# Tuning an antibody Fv against an SCP2 domain protein

The target is an SCP2 sterol-binding domain-containing protein from unclassified Candidatus Dadabacteria.

Target sequence: MLKDRLHIGFSETAEEEWNLIREKIGNGIELPLPDSGRWFEATLDGDNIKIEGAKLNVRPIMINPPETITFEDFKKVVDIYPDILKGGVQMMSGKLELQKTMTNFKYIFMLIYSLV

Starting Fv, with VH and VL each numbered sequentially: VH: EVQLLESGGGLVQPGGSLRLSCAASGFTFSNYRMSWVRQAPGKGLEWVSSISDDGSDIYYADSVKGRFTISRDNSKNTLYLQMNSLRAEDTAVYYCARGFDEKRDIPNGFDVWGQGTTVTVSS VL: QAVLTQPASLSASPGASASLTCTLRSGINVRFYHIYWYQQKPGSPPQYLLRYFIDFSKQQGSGVPSRFSGSKDASANAGILLISGLQSEDEADYYCMIIHNKSHVFGGGTKLTVL

Backbone model:
Amino acid sequence: MLKDRLHIGFSETAEEEWNLIREKIGNGIELPLPDSGRWFEATLDGDNIKIEGAKLNVRPIMINPPETITFEDFKKVVDIYPDILKGGVQMMSGKLELQKTMTNFKYIFMLIYSLV
Amino acid sequence: EVQLLESGGGLVQPGGSLRLSCAASGFTFSNYRMSWVRQAPGKGLEWVSSISDDGSDIYYADSVKGRFTISRDNSKNTLYLQMNSLRAEDTAVYYCARGFDEKRDIPNGFDVWGQGTTVTVSS
Amino acid sequence: QAVLTQPASLSASPGASASLTCTLRSGINVRFYHIYWYQQKPGSPPQYLLRYFIDFSKQQGSGVPSRFSGSKDASANAGILLISGLQSEDEADYYCMIIHNKSHVFGGGTKLTVL
């Protein structure tokens, strides 16, 4: 029935949204963190996304070395929180467990929230 | 008790200068970004300038850039605003405001304000 | 066009709710901004009320009653301050603020009258 097709399409949606995010990143984009209010820059790095301190915005994040986001990292977030791609901001309430165990979660969240 | 106390306001002619001070007490001043915010009579709030905890990161509103200089002395728990080339439109109450706790990395609002000091620029 | 736009005035009855809007200029998307709110009573400095980014990232100012809350209306490109259970002491000017292009930018303020 349709639920099995929606589940299959759900996996394809993750790959489609990853490609859309990469397209919208283009030559680079700066976004604020939801917790600290510091800004990060996301750029394309081969098949991955590189996260650094923002260069244009006030109060860049303080990271060294740069963080890397892979499709596997992105898919892990989508698999655990499947409605995140549908823009459900309230669905992020109480999702602190993944934030504690996945250092690049907050960057993935902001890429989804801002670009999808 | 956490307090900010501004001083140095007064009456000055256009083109004149004033130096405002803000004395901080009751908290670790050197941990916080500090700002000046002004309010013209009967008008809204206008942010003027901010300075990071160690003084390394400074921003100004376009309306004051090149004329005003923000500074701080962490050994004296004091924030300063040097105002040069004053204009009639600089007439306002000037508030000292505590901003981000730079050590906790939390995007706090201006959670402590002084009572303000009045600057009047008039011929 | 101003970066932030607030209605100049709003009236509401005691015990009712007031919904104060802070609309961002076209091209500045409310989804990307922490929205800060301040209250100012006549003759007094402003006081910090709260900050809102999303439900999971928000902050109540010290001593600010829970009847003050923040939200966003993405379709209107606006931050919202909701004040429920209005009391006469809530009569004040209310300012929103964002940090945009290295500047702190305030709205023009809304005068709330409780009648």
């Amino acid at each position: 029935m349709l639920k099995d097709r929606l589940h299959i399409g759900f996996s394809e949606t993750a790959e489609e949204e990853w490609n859309l995010i990469r397209e919208k990143i283009g030559n680079g984009i700066e976004l604020p963190l939801p917790d600290s209010g510091r800004w990060f820059e996301a750029t394309l790095d081969g098949d991955n996304i590189k996260i650094e301190g923002a260069k244009l915005n006030v109060r860049p994040i303080m990271i060294n070395p740069p963080e890397t986001i892979t499709f596997e990292d992105f898919k892990k977030v989508v698999d655990i929180y499947p409605d995140i791609l549908k823009g459900g901001v309230q669905m992020m309430s109480g999702k602190l467990e993944l934030q504690k165990t996945m250092t690049n979660f907050k960057y993935i969240f902001m890429l989804i929230y801002s670009l999808v | 008790e956490v307090q900010l106390l501004e001083s140095g306001g007064g009456l000055v002619q256009p083109g004149g200068s004033l130096r405002l001070s803000c004395a901080a007490s009751g908290f670790t001043f050197s941990n916080y970004r500090m700002s000046w915010v002004r309010q013209a009579p009967g008008k809204g709030l206008e942010w003027v300038s901010s300075i990071s905890d160690d003084g390394s990161d400074i921003y100004y509103a376009d309306s004051v850039k090149g004329r005003f200089t923000i500074s701080r002395d962490n050994s004296k728990n004091t924030l300063y605003l040097q105002m040069n080339s004053l204009r009639a439109e600089d007439t306002a109450v000037y508030y000292c405001a505590r901003g981000f706790d730079e050590k906790r990395d939390i995007p706090n609002g201006f959670d402590v304000w002084g009572q303000g000091t009045t600057v009047t620029v008039s011929s | 066009q101003a970066v932030l736009t607030q209605p100049a005035s709003l009236s509401a009855s005691p015990g009712a709710s007031a919904s104060l809007t802070c609309t961002l200029r076209s091209g500045i998307n409310v989804r990307f901004y922490h929205i800060y709110w301040y209250q100012q009573k006549p003759g007094s400095p402003p006081q910090y009320l709260l900050r809102y980014f999303i439900d999971f990232s928000k902050q109540q100012g010290s001593g600010v009653p829970s009847r003050f809350s923040g939200s966003k209306d993405a379709s209107a490109n606006a931050g919202i301050l909701l004040i429920s259970g209005l009391q006469s002491e809530d009569e004040a000017d209310y300012y929103c603020m964002i940090i945009h292009n290295k500047s702190h930018v305030f709205g023009g303020g809304t005068k709330l009258t409780v009648l």

Nothing here is measured in a lab: every structure and every outcome is a computed prediction.

Step 1. If built, would VH p.Tyr59Ile / VL p.Arg31Leu / VL p.Phe53Ile beat the starting design? Prediction: probably not; it is expected to fall short. Originally, VH Tyr59 rests on target Val58, VL Arg31 hydrogen-bonds with target Tyr113, and VL Phe53 covers target Pro34, Met110 and Tyr113. The variant cannot be placed reliably, so its contacts are unknown. Losing two rings and a polar side chain plausibly hurts, but no single change can be blamed.

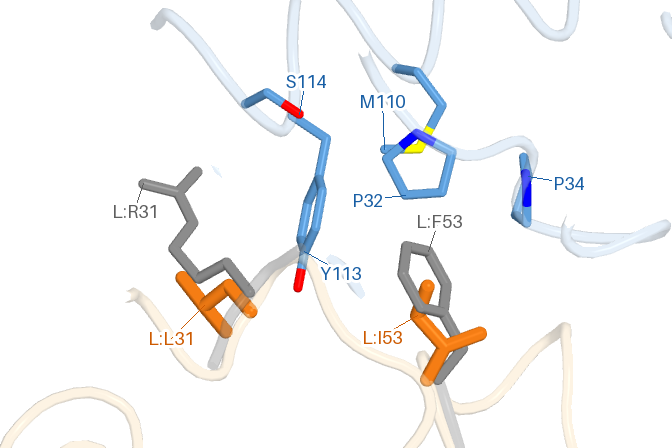
VL p.Phe53Ile / VL p.Arg31Leu overlaid on the starting pose, with old side chains gray, new ones orange, and target residues including Pro34, Met110 and Tyr113 blue. In every panel, a dashed line is a polar contact in that particular model; a bond that most other predictions lack is treated as absent in the text.

Step 2. How does VL p.Phe32Leu compare with the start in predicted affinity? Prediction: it outperforms it by a wide margin and becomes the current lead. The phenylalanine lies against target Ser114, whereas leucine settles onto target Leu31 and Pro32. That nonpolar stretch of strand is probably a better partner for a greasy side chain than a small polar serine. The gain comes even though VH Glu102 loses its salt bridge to target Arg38 and VL His34 its hydrogen bond to the target backbone.

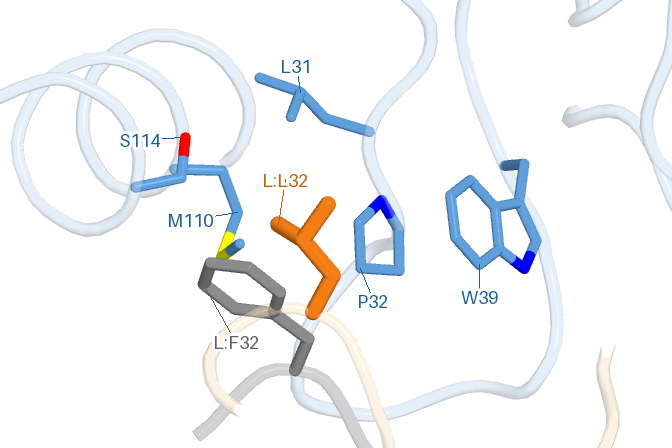
VL p.Phe32Leu with target Leu31, Pro32 and Ser114.

Step 3. Does VL p.Arg31Thr give the target a stronger partner than the current lead? Prediction: no, a weaker one. Arginine leans on target Tyr113 and hydrogen-bonds to its backbone. Threonine keeps the packing but loses the bond, probably because it lacks the reach. VL His34 regains its bond to the backbone of target Leu33, apparently without making up the difference.

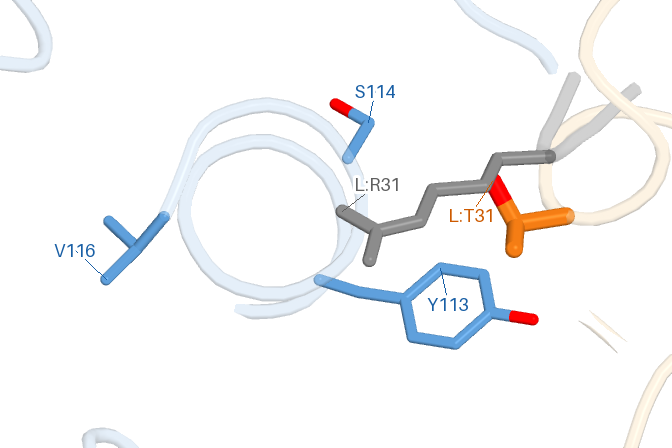
VL p.Arg31Thr beside target Tyr113, Ser114 and Val116.

Step 4. Does VH p.Asp105Gln make the antibody stickier? Prediction: no, less sticky than the current lead. Aspartate forms salt bridges with target Arg38 and Arg59. Neutral glutamine still touches Arg38 but forms neither bridge, suggesting that polarity cannot substitute for negative charge here.

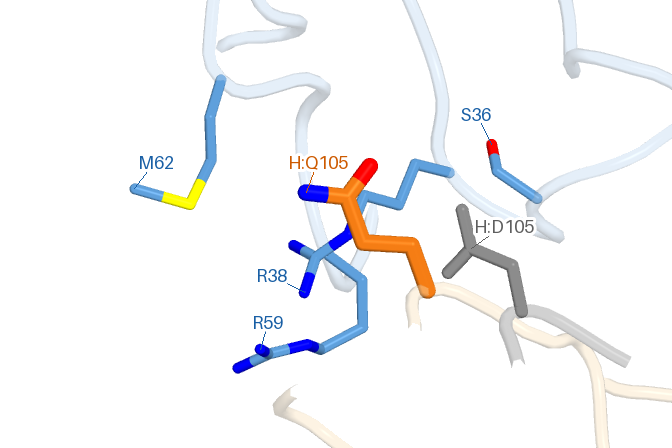
VH p.Asp105Gln with target Arg38 and Arg59.

Step 5. Gain, loss or no change from VH p.Asp105Trp? Prediction: a large loss against the current lead. Tryptophan gives up the same salt bridges while spreading across target Arg38, Ile61 and Met62. The extra contact does not seem to repay the missing charge, and its bulk may add a further cost.

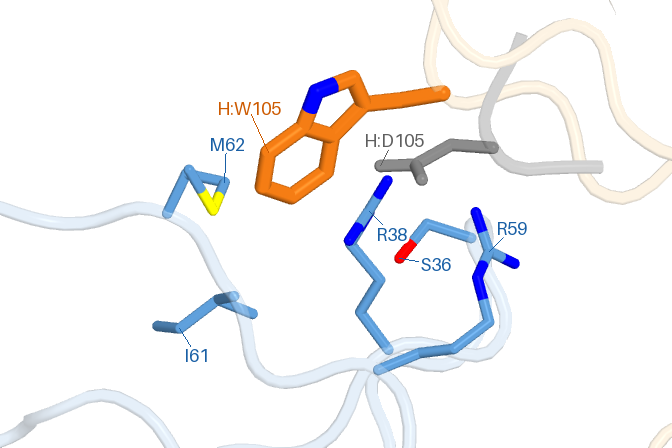
VH p.Asp105Trp among target Arg38, Arg59, Ile61 and Met62.

Step 6. Would a VL p.Ser57Leu variant beat the current lead? Prediction: probably not; its modelled binding is weaker. Serine sits against target Pro34 and hydrogen-bonds to its backbone. Leucine touches target Pro34 and Asp35 but has no hydroxyl to offer this loop. Neighbouring contacts also rearrange, with VL Ile54 leaving target Phe109, so the lost bond may be only part of the reason.

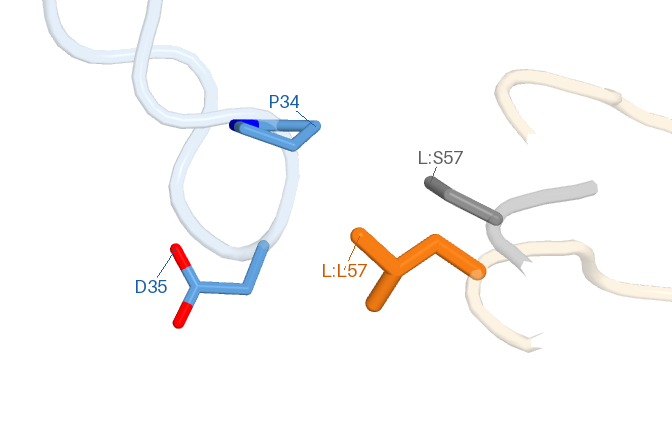
VL p.Ser57Leu next to target Pro34 and Asp35.

Step 7. How does VH p.Pro107Tyr / VL p.Arg31Lys / VL p.Ser57Asn measure up to the current lead? Prediction: it falls far short. In the lead, VH Pro107 rests on target Ser36, while VL Arg31 and VL Ser57 bond to the target backbone at Tyr113 and Pro34. No dependable pose emerges for the variant, so contacts cannot tell us which change matters most.

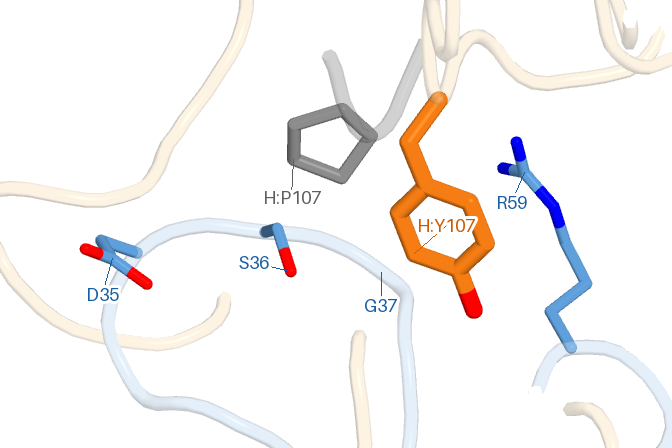
VH p.Pro107Tyr with target Asp35, Ser36, Gly37 and Arg59.

Step 8. Does VL p.Tyr33Phe make a stronger partner? Prediction: no, an equivalent one, and the current lead keeps its tyrosine. That residue lies against target Trp39, whereas phenylalanine, lacking only the hydroxyl, makes no lasting target contact. The Trp39 contact therefore seems to contribute little.

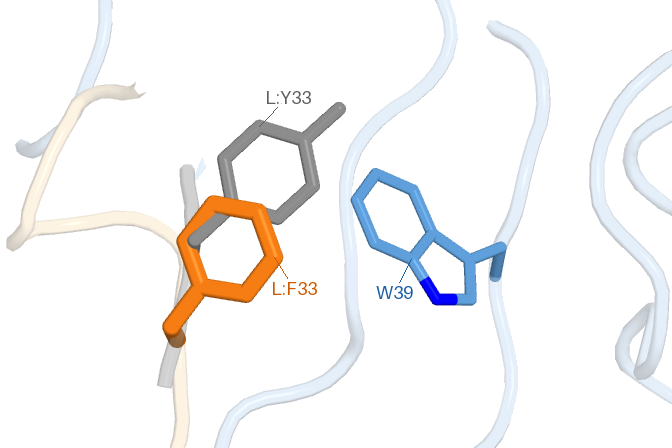
VL p.Tyr33Phe and target Trp39.

Step 9. Is the antibody stickier with VH p.Phe100Tyr? Prediction: yes, stickier, and this becomes the current lead. Both rings lie against target Arg59, but tyrosine also reaches target Gly37. Its hydroxyl may suit this polar surface. The gain holds although VH Tyr59 leaves target Val58 and VH Asp105 loses its bridge to target Arg59.

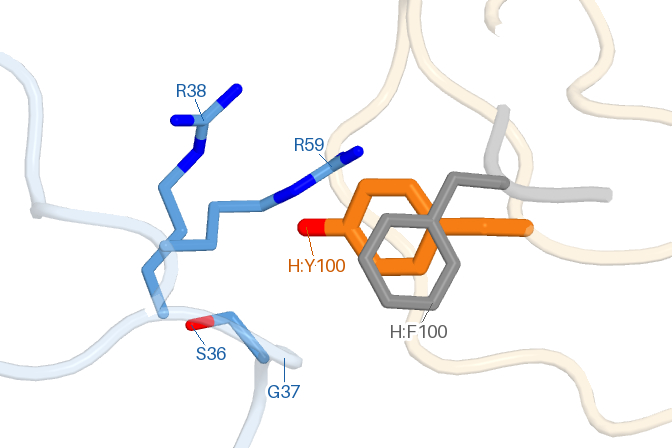
VH p.Phe100Tyr near target Ser36, Gly37, Arg38 and Arg59.

Step 10. Gain, loss or no change from VH p.Glu102Trp / VH p.Asp105Leu / VL p.Arg51Leu? Prediction: a large loss. In the current lead, VH Glu102 pairs with target Arg59 and VH Asp105 with target Arg38, while the framework residue VL Arg51 only grazes target Pro34. The variant's placement is too uncertain to read. Removing both acids is a plausible cause, consistent with steps 4 and 5, but the effects cannot be separated.

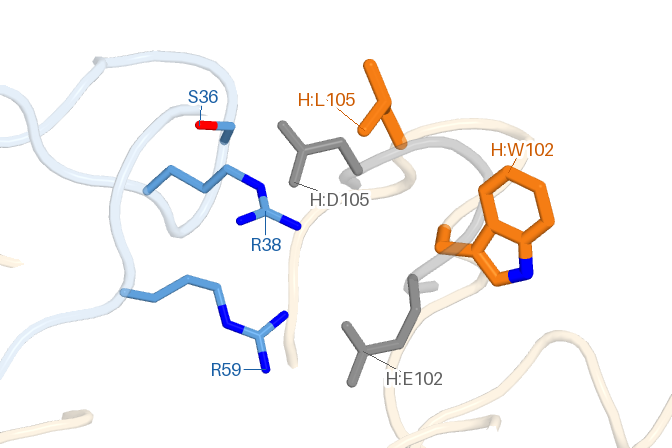
VH p.Asp105Leu / VH p.Glu102Trp overlaid on the earlier pose, with target Ser36, Arg38 and Arg59.

Step 11. If built, would VL p.Asn101Arg beat the current lead? Prediction: probably not; they come out even, so the lead stands. Asparagine just brushes target Asn57. Arginine uses its backbone to hydrogen-bond with Asn57 and the backbone of target Val58. Losses elsewhere, including the bond from VL His34 to the backbone of target Ser36, may offset those additions.

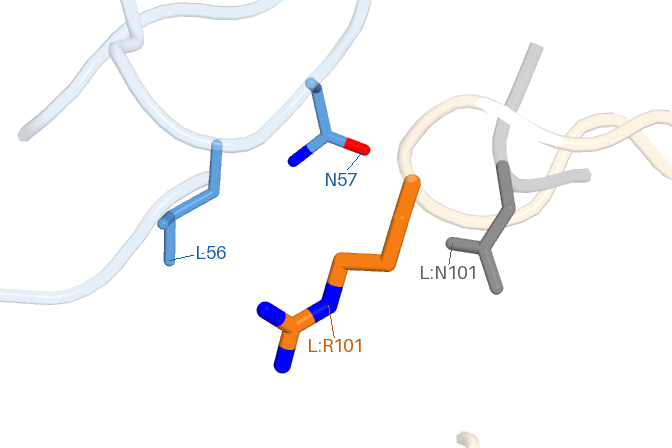
VL p.Asn101Arg beside target Leu56 and Asn57.

Step 12. How does VH p.Arg33Glu / VH p.Glu102Tyr / VL p.Asn101Arg compare in predicted affinity? Prediction: it outperforms the current lead, and all three changes carry forward. VH Arg33 holds a positive charge near target Arg59, and glutamate turns that likely repulsion into a salt bridge. At VH 102, tyrosine replaces a bridge to the same arginine with packing and a hydrogen bond. VL Arg101 repeats its backbone bonds and also rests on target Leu56. Since that change is neutral alone, the VH pair probably matters, though neither member is isolated.

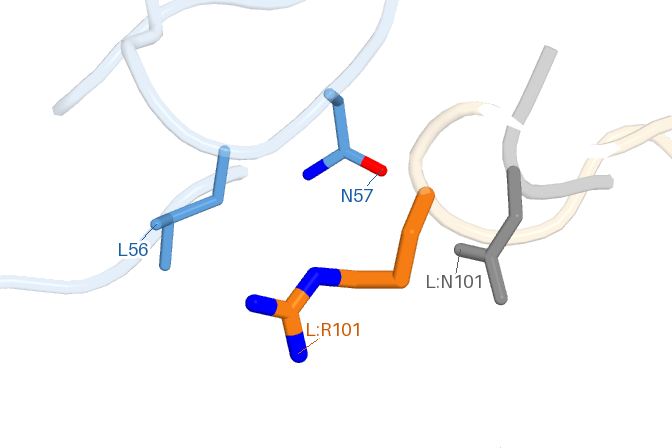
VL p.Asn101Arg in the combined variant, with target Leu56 and Asn57.

Step 13. Does VL p.Phe56Gln give the target a stronger partner? Prediction: no, a comparable one, and the current lead is kept. Phenylalanine nestles against target Pro34, Met92 and Phe109. Glutamine instead hydrogen-bonds to the backbone of Met92, apparently a fair trade for the nonpolar contact.

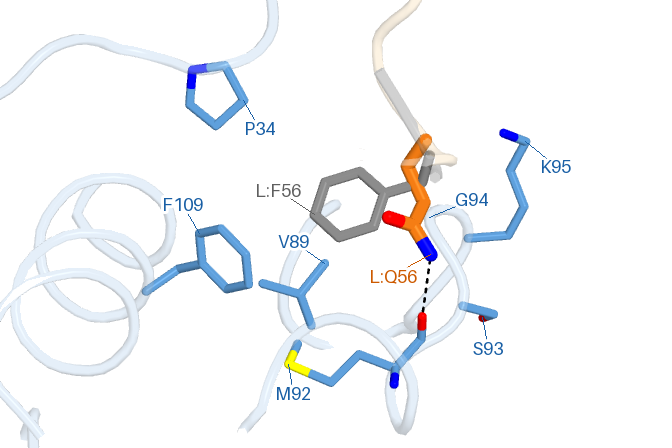
VL p.Phe56Gln among target Pro34, Met92, Lys95 and Phe109.

Step 14. Does VH p.Tyr102Phe make the antibody stickier? Prediction: no, about as sticky as the current lead, so tyrosine stays. Phenylalanine loses the hydrogen bond to target Arg59 but still lies against it. This suggests that the hydroxyl is dispensable while the ring remains.

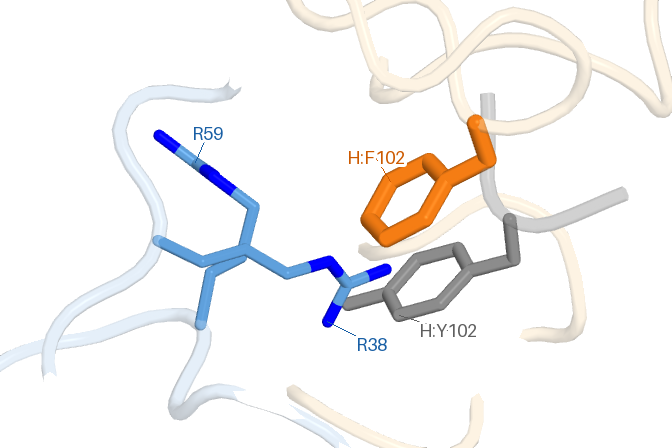
VH p.Tyr102Phe with target Arg38 and Arg59.

Step 15. Gain, loss or no change from VL p.Ser57Trp? Prediction: a loss against the current lead. Tryptophan reaches beyond target Pro34 to Asp35, Phe105 and Phe109, but forfeits serine's backbone hydrogen bond. The antibody also shifts, and VH Tyr100 loses its hold on target Ser36 and Arg59. As with leucine, a larger side chain seems a poor exchange for a small, well-placed hydroxyl.

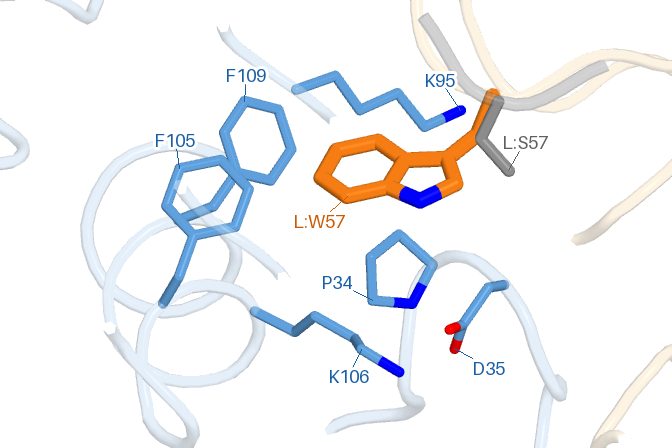
VL p.Ser57Trp with the earlier binder overlaid on the new pose, near target Pro34, Asp35, Phe105 and Phe109.

Step 16. Would VH p.Pro107Tyr on its own beat the current lead? Prediction: probably not; it is expected to bind less well. Proline rests on target Ser36, while tyrosine only skims target Arg59. VH Tyr100 and VH Tyr102 both lose their hydrogen bonds to the target, so the rigid proline may help hold CDR-H3 in shape.

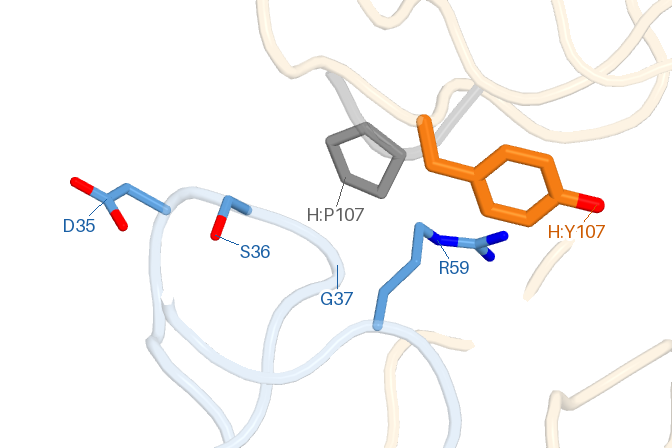
VH p.Pro107Tyr beside target Asp35, Ser36, Gly37 and Arg59.

The best design overall is the one from step 12, carrying VH p.Arg33Glu / VH p.Phe100Tyr / VH p.Glu102Tyr / VL p.Phe32Leu / VL p.Asn101Arg. It is predicted to bind far better than the start, and its interface is modelled with confidence.

Final sequence: VH: EVQLLESGGGLVQPGGSLRLSCAASGFTFSNYEMSWVRQAPGKGLEWVSSISDDGSDIYYADSVKGRFTISRDNSKNTLYLQMNSLRAEDTAVYYCARGYDYKRDIPNGFDVWGQGTTVTVSS VL: QAVLTQPASLSASPGASASLTCTLRSGINVRLYHIYWYQQKPGSPPQYLLRYFIDFSKQQGSGVPSRFSGSKDASANAGILLISGLQSEDEADYYCMIIHRKSHVFGGGTKLTVL

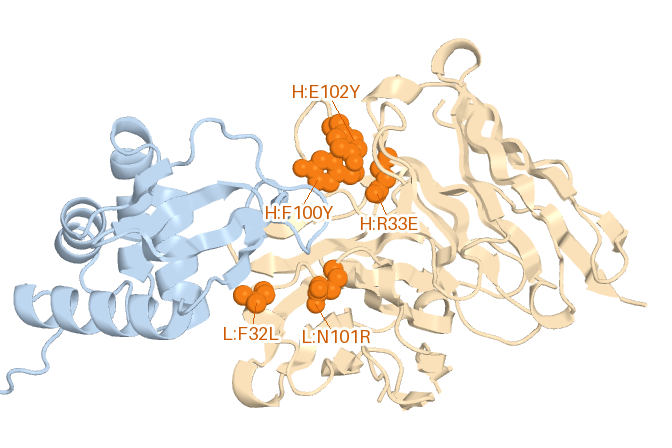
The final complex, with the target pale blue, the antibody pale orange, and side chains that differ from the start as orange spheres.

So what does this target want? Around its Arg38 and Arg59, the predictions favor acids and aromatic rings: aspartate at VH 105, tyrosine at VH 100, and glutamate at VH 33 together with tyrosine or phenylalanine at VH 102. Proline is preferred to tyrosine at VH 107.

On the target's nonpolar surface, they favor leucine at VL 32 against target Leu31 and Pro32. VL Phe53 covers target Pro32, Pro34 and Met110, though it is never tested alone. Hydrogen bonds to the target backbone appear to call for a long arginine at VL 31 and a small serine at VL 57. VL 33, 56 and 101 tolerate the alternatives tried.

The predictions argue against removing the charge at VH 105, shortening VL 31, adding bulk at VL 57 and, more tentatively, placing a positive charge beside target Arg59. Touching more of the target does not pay in these models when it costs the salt bridges of VH Asp105 or the hydrogen bond of VL Ser57.